# Side-chain swaps in a minibinder against a flavin reductase

The target is a flavin reductase from Propionibacteriales, or possibly one domain of it.

Target sequence: MTIHTSHPFLDPEGDRDPVRRLRGRQGATVSLWTAGDDGDRSGLTVSSWMVAGGEPGRVLALLDPDADLTEALLETGRGVVQLLAWPDRGLAEAFAGTAPAPGGPFRMAEWVDTAYGPRLDHATTWALVSLESDAPVGWSTLVTCTLDEVVVGEDHDPLVHRRGRFSPPSA

Starting design, a 68-residue minibinder: REYEEYDLDYLFYNEDVTLLSEEYYEDSDGDDYIHLSYYEDSDGDQYIFVREYDDDDDEHNLYLYKEV

A model of the two together, with the target as the first chain:
């Protein structure tokens, strides 16, 4: 048999990681972060993020340092953050790199070009952000961004991710 | 049937693949799952994309296998 029949997490050695289990149980409202322009767009599904009040308001996120979105944000200093809803769960998987996206994930939706990057056309809640600072934290890059513009709209069936699954908020 | 591990990048952005079918399995506790997706490319080559969730590590693991 030439197929690899063992997977790392199907191995009997599968030890529990209490920190990762804590992360799973915390769960999160799912955002999509996008940056760049026509020929150089990138995006990343982000669940490890939070909003800080203040003047200006800020958003903080733990980003994969190897992700194209992270590189673009650090290079341009600008991005778009949009909340996803339950119907967007396929898009969320594509930008997380956990599902295939034939032709690339940007082809799965319609986008509005902005000076900060592409914005998901049907998103009702979104923000334009400017990078204020970044630092390594654990295996991630922590970014702090100022909220330059915030639009808050209808909030039906926000996408929530917990323990490897999406669920509607009314569950 | 013989399958060999293949590069995920071949599948992930390829316009010339077609999803044929999917299978879902959960363990008895419902903590872990495995998702199998079967694809065919324009040359007729067949692939299995595997996505598994490991609750012990809060991690998705991804594999692609090509039928040889």
């Amino acid at each position: 048999m030439t197929i690899h029949t063992s997977h790392p997490f199907l191995d009997p050695e599968g030890d529990r990681d209490p920190v990762r289990r804590l992360r799973g149980r915390q769960g999160a409202t799912v955002s999509l972060w996008t940056a760049g322009d026509d020929g150089d767009r990138s995006g990343l599904t982000v669940s490890s993020w939070m909003v800080a009040g203040g003047e200006p308001g800020r958003v903080l996120a733990l980003l994969d340092p190897d992700a194209d979105l992270t590189e673009a944000l650090l290079e341009t200093g600008r991005g778009v953050v949009q909340l996803l809803a339950w119907p967007d769960r396929g898009l969320a998987e594509a930008f997380a790199g956990t599902a295939p996206a034939p032709g690339g994930p940007f082809r799965m939706a319609e986008w509005v070009d902005t000076a900060y990057g592409p914005r998901l056309d049907h998103a009702t809640t979104w923000a334009l952000v400017s990078l204020e600072s970044d630092a390594p934290v654990g295996w991630s890059t922590l970014v702090t961004c100022t909220l330059d513009e915030v639009v808050v709209g209808e909030d039906h069936d926000p996408l929530v991710h917990r323990r490897g699954r999406f669920s509607p908020p009314s569950a | 049937r013989e399958y060999e591990e293949y590069d995920l990048d071949y599948l992930f952005y390829n316009e010339d693949v077609t999803l044929l079918s999917e299978e879902y399995y959960e363990d008895s506790d419902g903590d872990d799952y495995i998702h199998l997706s079967y694809y065919e490319d324009s040359d007729g080559d067949q692939y299995i994309f595997v996505r598994e969730y490991d609750d012990d590590d809060d991690e998705h693991n991804l594999y692609l296998y090509k039928e040889v």

Every structure here, and every gain, loss or lack of effect, is computed rather than measured.

The starting design sits on two main patches. On the target's loop from G97 to G104, binder L11, F12, Y39 and F49 gather around target P100, while binder R51, H60 and L62 lie against target T98. Nearby, binder E15 and R51 pair with target R107 and E93, respectively. The second patch is rich in arginine: binder D31, D55, D56, D58 and E59 form salt bridges among target R16, R20, R23 and R163. Binder Y63 and Y65 also touch the target's N-terminal segment.

Each mutant is compared with the template it is made from, meaning the best design so far.

## 1. D58→E

With D58→E in the binder's fifth strand, the mutant is predicted to bind far worse. The aspartate rests against target R20 and G24, forms a salt bridge with R23, and hydrogen bonds to the backbone of G24. Glutamate keeps the charge but is longer by one methylene, which may spoil this close fit. The mutant cannot be placed reliably on the target, so there are no new contacts to check that idea against. D58 stays.

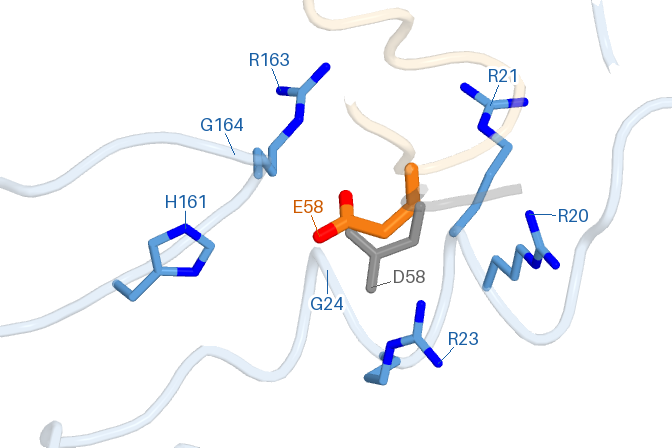
The D58→E swap near target R20, R23 and G24, with the old side chain in gray, the new one in orange and target residues in blue. Each close-up shows one of several predicted models, with close polar atoms joined by dashes; a bond that most other predictions lack is treated as absent in the text.

## 2. F12→N

The swap F12→N, in the binder's helix, ranks higher than the template. Phenylalanine lies across target G97, A99 and P100, with its backbone bonded to that of A101. Asparagine gives up the packing, hydrogen bonds to the A101 backbone through its side chain, and pairs its own backbone with target G103. Elsewhere, binder V17, I34 and F49 gain contacts with target P102, H7 and T98, respectively. The loop's exposed backbone seems to suit a small amide better than a ring here. This mutant becomes the template.

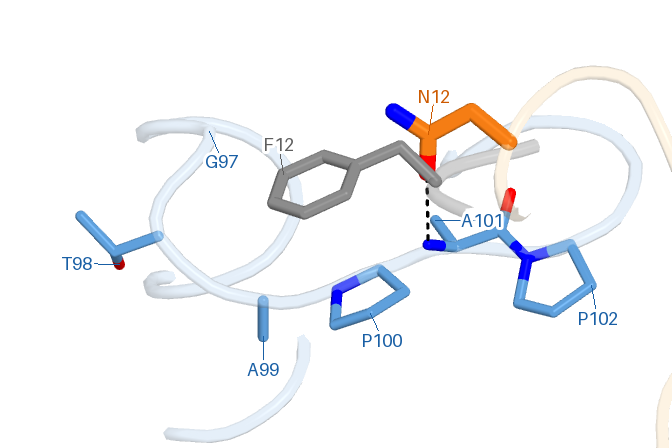
The F12→N swap beside the target loop from G97 to P102.

## 3. I34→L

Predicted binding is about the same after I34→L in the third strand. Isoleucine touches target H7 and L10, whereas leucine touches H7 and F9. Binder E52 gains a hydrogen bond to the backbone of target F9, and binder Y63 meets target P8. Moving the branch in the side chain appears to trade one comparable arrangement for another, and the template keeps I34.

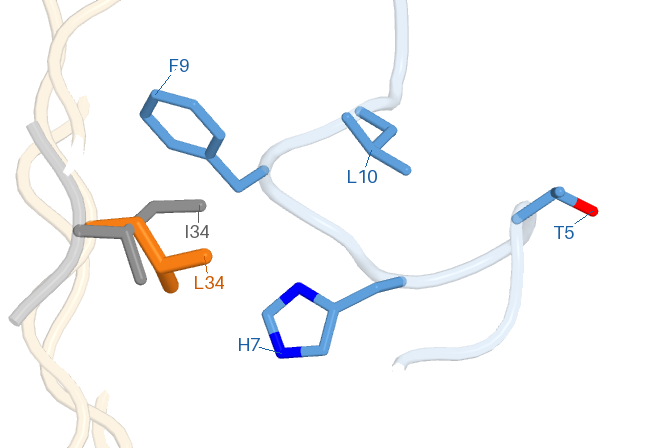
The I34→L swap with target T5, H7, F9 and L10.

## 4. F49→L

F49→L, in the fourth strand, makes the design far less likely to bind, by the model. The phenylalanine ring spans target T98, A99 and P100. With leucine, no dependable binding arrangement emerges. Flat aromatic rings pack well against proline, and a shorter, branched side chain probably cannot cover the same stretch. The swap is dropped.

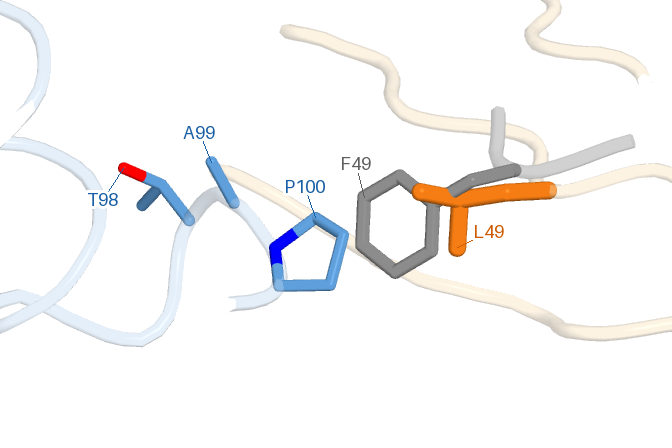
The F49→L swap against target T98, A99 and P100.

## 5. E4→D

The E4→D mutant, altered in the first strand, ranks about level with the template. Neither acid makes a lasting contact with the target, and the charge is conserved. A few contacts disappear elsewhere, including a salt bridge from binder E26 to target R165, at no evident cost. E4 is retained.

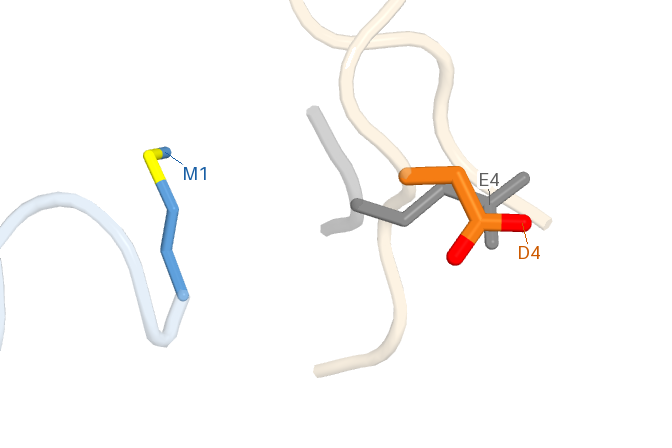
The E4→D swap, shown with target M1.

## 6. Y63→F

Y63→F in the fifth strand leaves the modelled interaction essentially unchanged. Without its hydroxyl, the ring lies against target P8 instead of F9. Binder I34 also loses target L10, and binder Y65 loses target F9. This suggests that the exact packing on the N-terminal segment matters little. The template keeps its tyrosine.

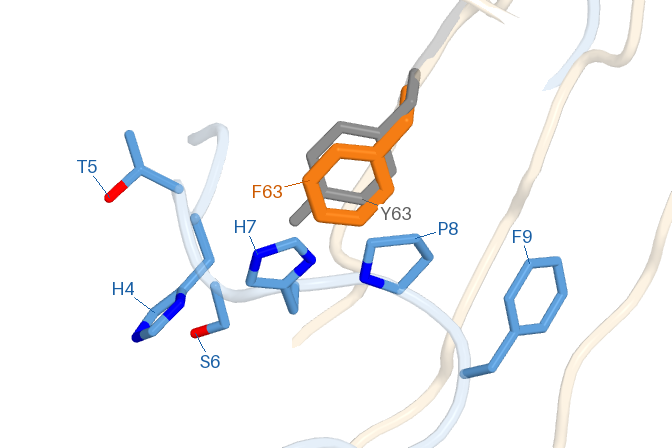
The Y63→F swap alongside target residues H4 to F9.

## 7. I34→T

With I34→T, the design is predicted to bind about as well as the template. The smaller, more polar threonine lets go of target H7 and L10 and finds no stable replacement, while binder E52 and Y65 come away from target F9. Since isoleucine, leucine and threonine all fare alike, hydrophobic contact from this position seems dispensable. The swap is not carried forward.

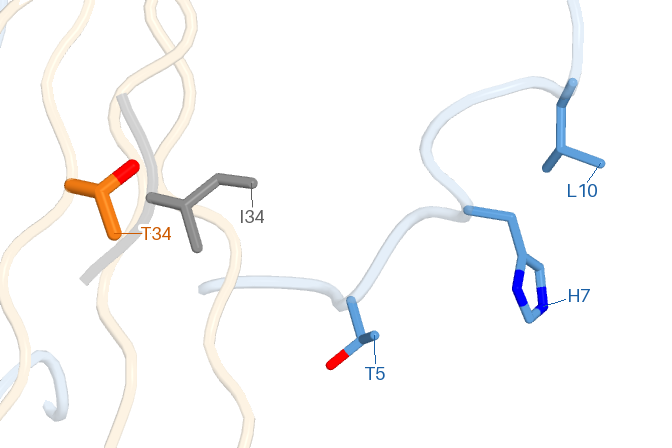
The I34→T swap near target T5, H7 and L10.

## 8. D55→Y

The modelled interaction gets weaker with D55→Y, in the loop between the fourth and fifth strands. Aspartate forms a salt bridge with target R163. Tyrosine instead leans on target R21 and R163 and hydrogen bonds to R25. Among so many arginines, these neutral contacts apparently do not make up for a lost negative charge. D55 stays.

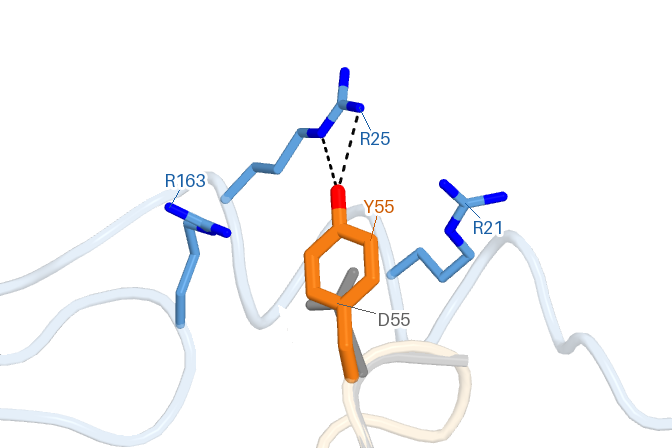
The D55→Y swap among target R21, R25 and R163.

## 9. H60→L

H60→L, in the fifth strand, makes no clear difference to the ranking. Histidine touches target T98 and G164 and hydrogen bonds to the G164 backbone. Leucine keeps only the T98 contact, and binder R51 stops packing against that same threonine. The histidine's hydrogen bond may add little, as often happens when water can serve as an alternative partner. The template is unchanged.

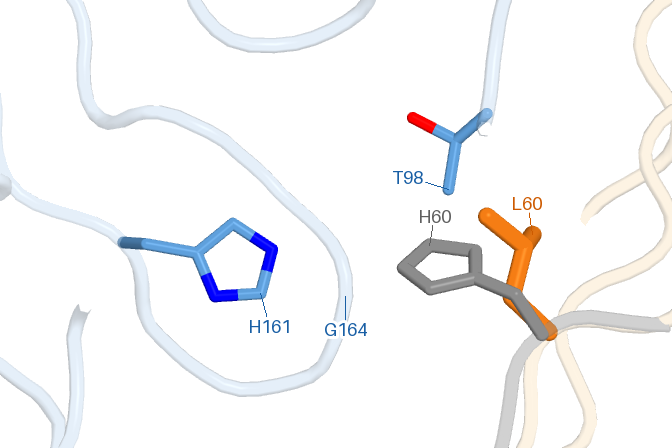
The H60→L swap with target T98, H161 and G164.

## 10. Y3→W

After Y3→W in the first strand, the design is about as likely to bind as before, by the model. Both rings only graze target M1, so the larger one presumably has little surface to bury. Contacts lost elsewhere, such as binder I34 with target H7, have no apparent effect. Y3 is kept.

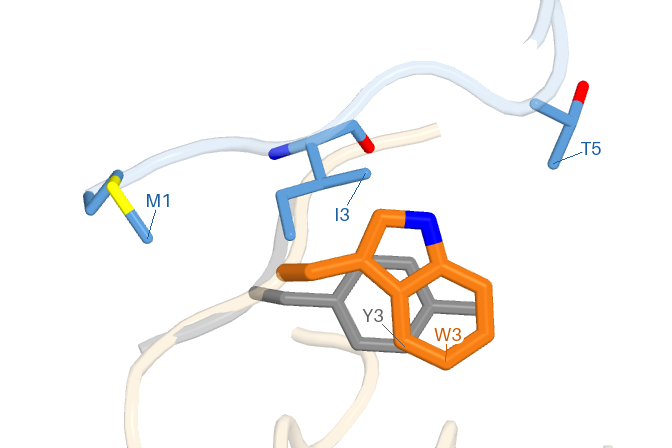
The Y3→W swap near target M1, I3 and T5.

## 11. N61→Y

The N61→Y mutant, changed in the fifth strand, is predicted to bind more tightly. Asparagine has no persistent partner on the target, whereas tyrosine reaches target H7. Binder Y63 gains a hydrogen bond to that histidine, and binder Y3 and N12 settle against target M1 and A101, respectively. Binder I34 and E52 lose packing on the N-terminal segment. A ring resting on H7 is a plausible source of the gain, though the accompanying rearrangements may share in it. The template now carries N12 and Y61.

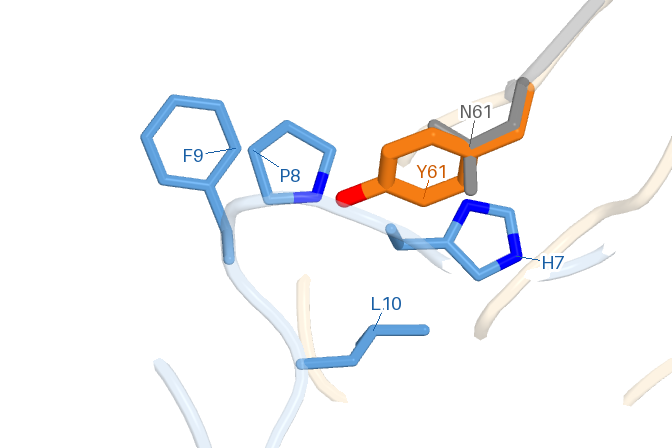
The N61→Y swap beside target H7, P8, F9 and L10.

## 12. D56→I

D56→I, in the binder's acidic loop, ranks lower. Aspartate forms salt bridges with target R16 and R21, and its backbone hydrogen bonds to that of target D17. Isoleucine retains only the packing against R16. Losing the charge is the likeliest cause, and a β-branched residue may also fit the loop's shape poorly. The template keeps D56.

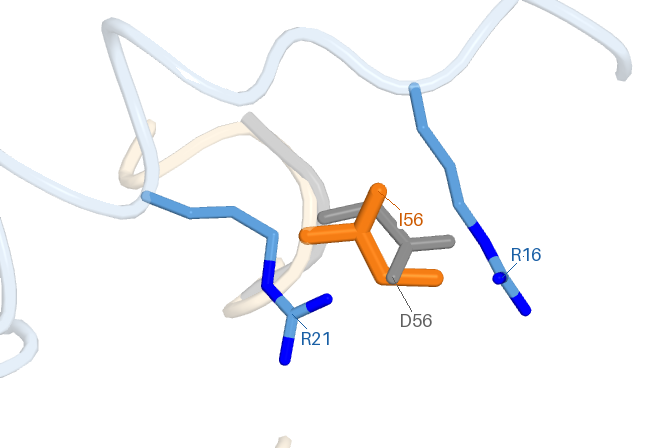
The D56→I swap with target R16 and R21.

## 13. D58→E

D58→E, now made on the template with N12 and Y61, is predicted to bind worse. This time the contacts can be compared. Glutamate keeps the packing on target R20 and G24 and the salt bridge to R23, but loses the hydrogen bond to the G24 backbone. Neighbouring binder E59 loses its own bridge to target R23, and new hydrogen bonds from binder Y53 and D55 do not compensate. Both glutamate mutants suggest that the site needs aspartate's shorter reach, and D58 remains.

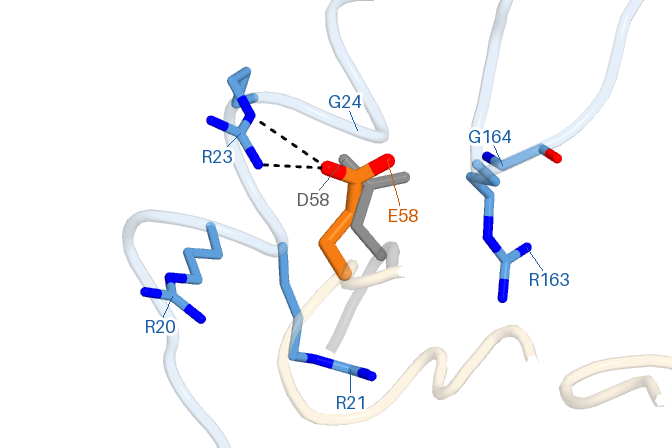
The D58→E swap among target R20, R21, R23 and G24.

## 14. L11→F

With L11→F in the helix, the mutant is predicted to bind more weakly. Either side chain rests on target P100, but with phenylalanine the binder shifts on the target. Binder L8 now meets P100 and binder Y13 meets target G103 and G104, while binder E15 loses its salt bridge to target R107. The larger ring may push the helix out of a better position. L11 is retained.

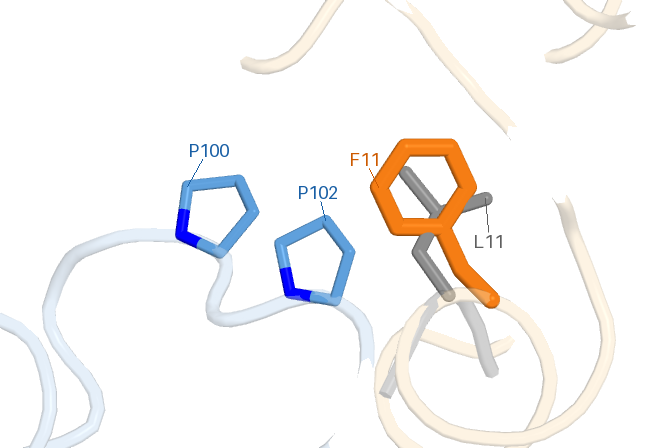
The L11→F swap next to target P100 and P102.

## 15. F49→M

The swap F49→M ranks far lower than the template. Methionine still reaches target P100 but leaves T98 and A99, and binder N12 no longer packs against target A101. Leucine and methionine are both hydrophobic and both fare badly here, which points to a need for the broad, rigid face of the ring. F49 stays.

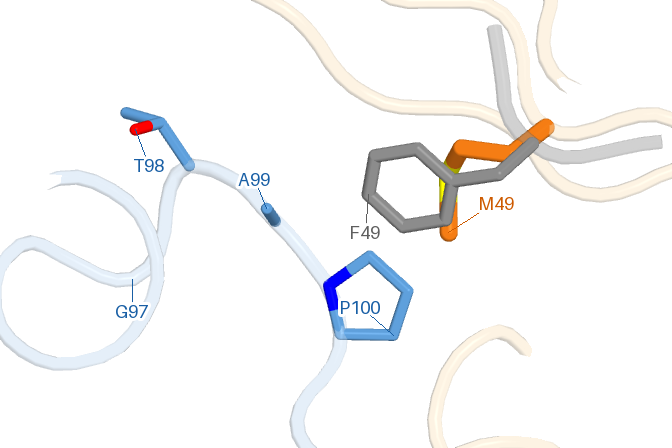
The F49→M swap against target residues G97 to P100.

## 16. N12→L

N12→L makes the design less likely to bind, by the model. Leucine is close to asparagine in size, but its side chain cannot hydrogen bond to target A101. The backbone pairing returns to the starting pattern, with binder residue 12 bonded to target A101 and binder Y13 to target G103, and binder V17 loses target P102. With phenylalanine and leucine both ranking below asparagine, the polar amide looks like the useful feature. The template keeps N12.

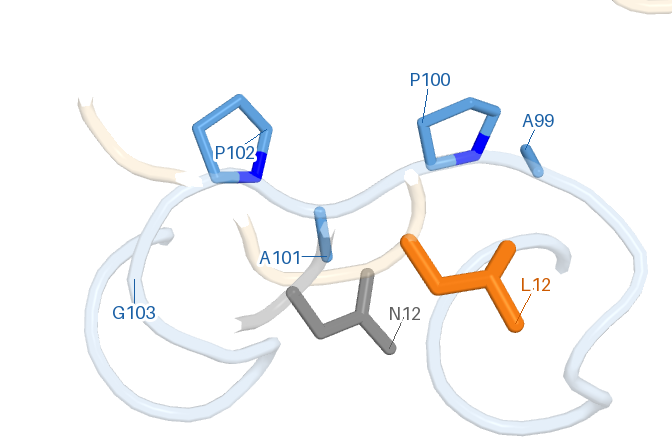
The N12→L swap along the target loop from A99 to G103.

## 17. V17→A

The modelled interaction gets stronger with V17→A, in the loop after the helix. Valine and alanine both touch target P102. Nothing new forms, and some packing is lost elsewhere, including binder N12 on target A101 and binder E15 on target R107. A smaller side chain might sit more easily against the proline, but the contacts do not explain the gain. A17 joins N12 and Y61 in the template.

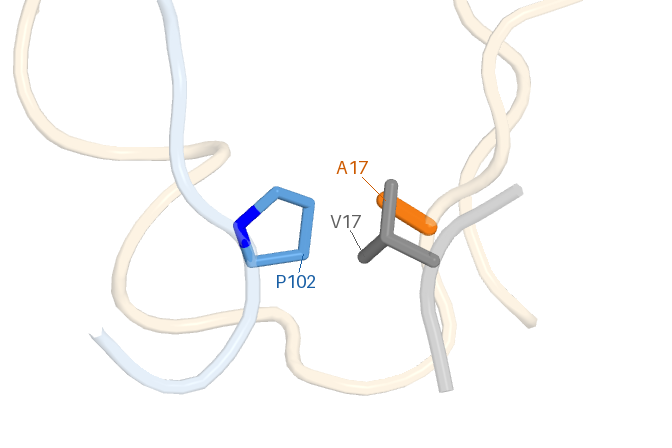
The V17→A swap beside target P102.

## 18. Y33→F

Y33→F, in the third strand, has little effect on predicted binding. Removing the hydroxyl removes a hydrogen bond to the backbone of target G164, but the ring stays on target R165 and now also rests on G164. Binder R51 and H60 lose their hydrogen bonds to the target backbone too. Ring packing appears sufficient at this position, and the template keeps Y33.

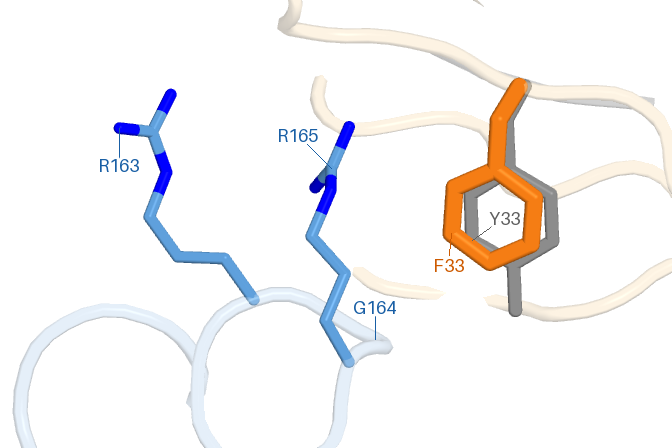
The Y33→F swap with target R163, G164 and R165.

## The final design

The best design carries F12→N, N61→Y and V17→A. It is predicted to bind far better than the start, and its interface is modelled with confidence.

Final sequence: REYEEYDLDYLNYNEDATLLSEEYYEDSDGDDYIHLSYYEDSDGDQYIFVREYDDDDDEHYLYLYKEV

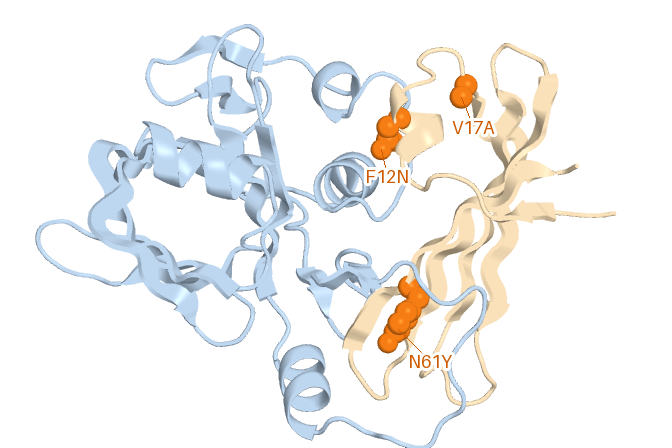
The whole final complex, with the target in pale blue, the binder in pale orange and the side chains that differ from the start as orange spheres.

## What this target wants from a binder

On the target loop around P100, the predictions favor an aromatic ring at binder position 49 that covers target T98 to P100. Leucine or methionine there carries a large predicted cost. They also favor asparagine over a hydrophobic residue at binder position 12, where it can hydrogen bond to the loop's backbone. Extra bulk nearby is best avoided: leucine ranks above phenylalanine at position 11, and alanine above valine at 17.

On the arginine-rich patch, the predictions favor aspartates at binder positions 55, 56 and 58, which pair with target R16, R21, R23, R25 and R163. The larger, uncharged replacements at 55 and 56 rank lower, and at 58 even glutamate does, so length appears to matter along with charge.

Near the target's N-terminal segment, tyrosine is favored over asparagine at binder position 61. Its contact with target H7 is not among those seen in the final complex, so the reason remains uncertain. Binder positions 3, 4, 33, 34, 60 and 63 tolerate the swaps tried, without benefit. They offer room for variation while F49, N12, L11 and the aspartates at 55, 56 and 58 carry the modelled interface.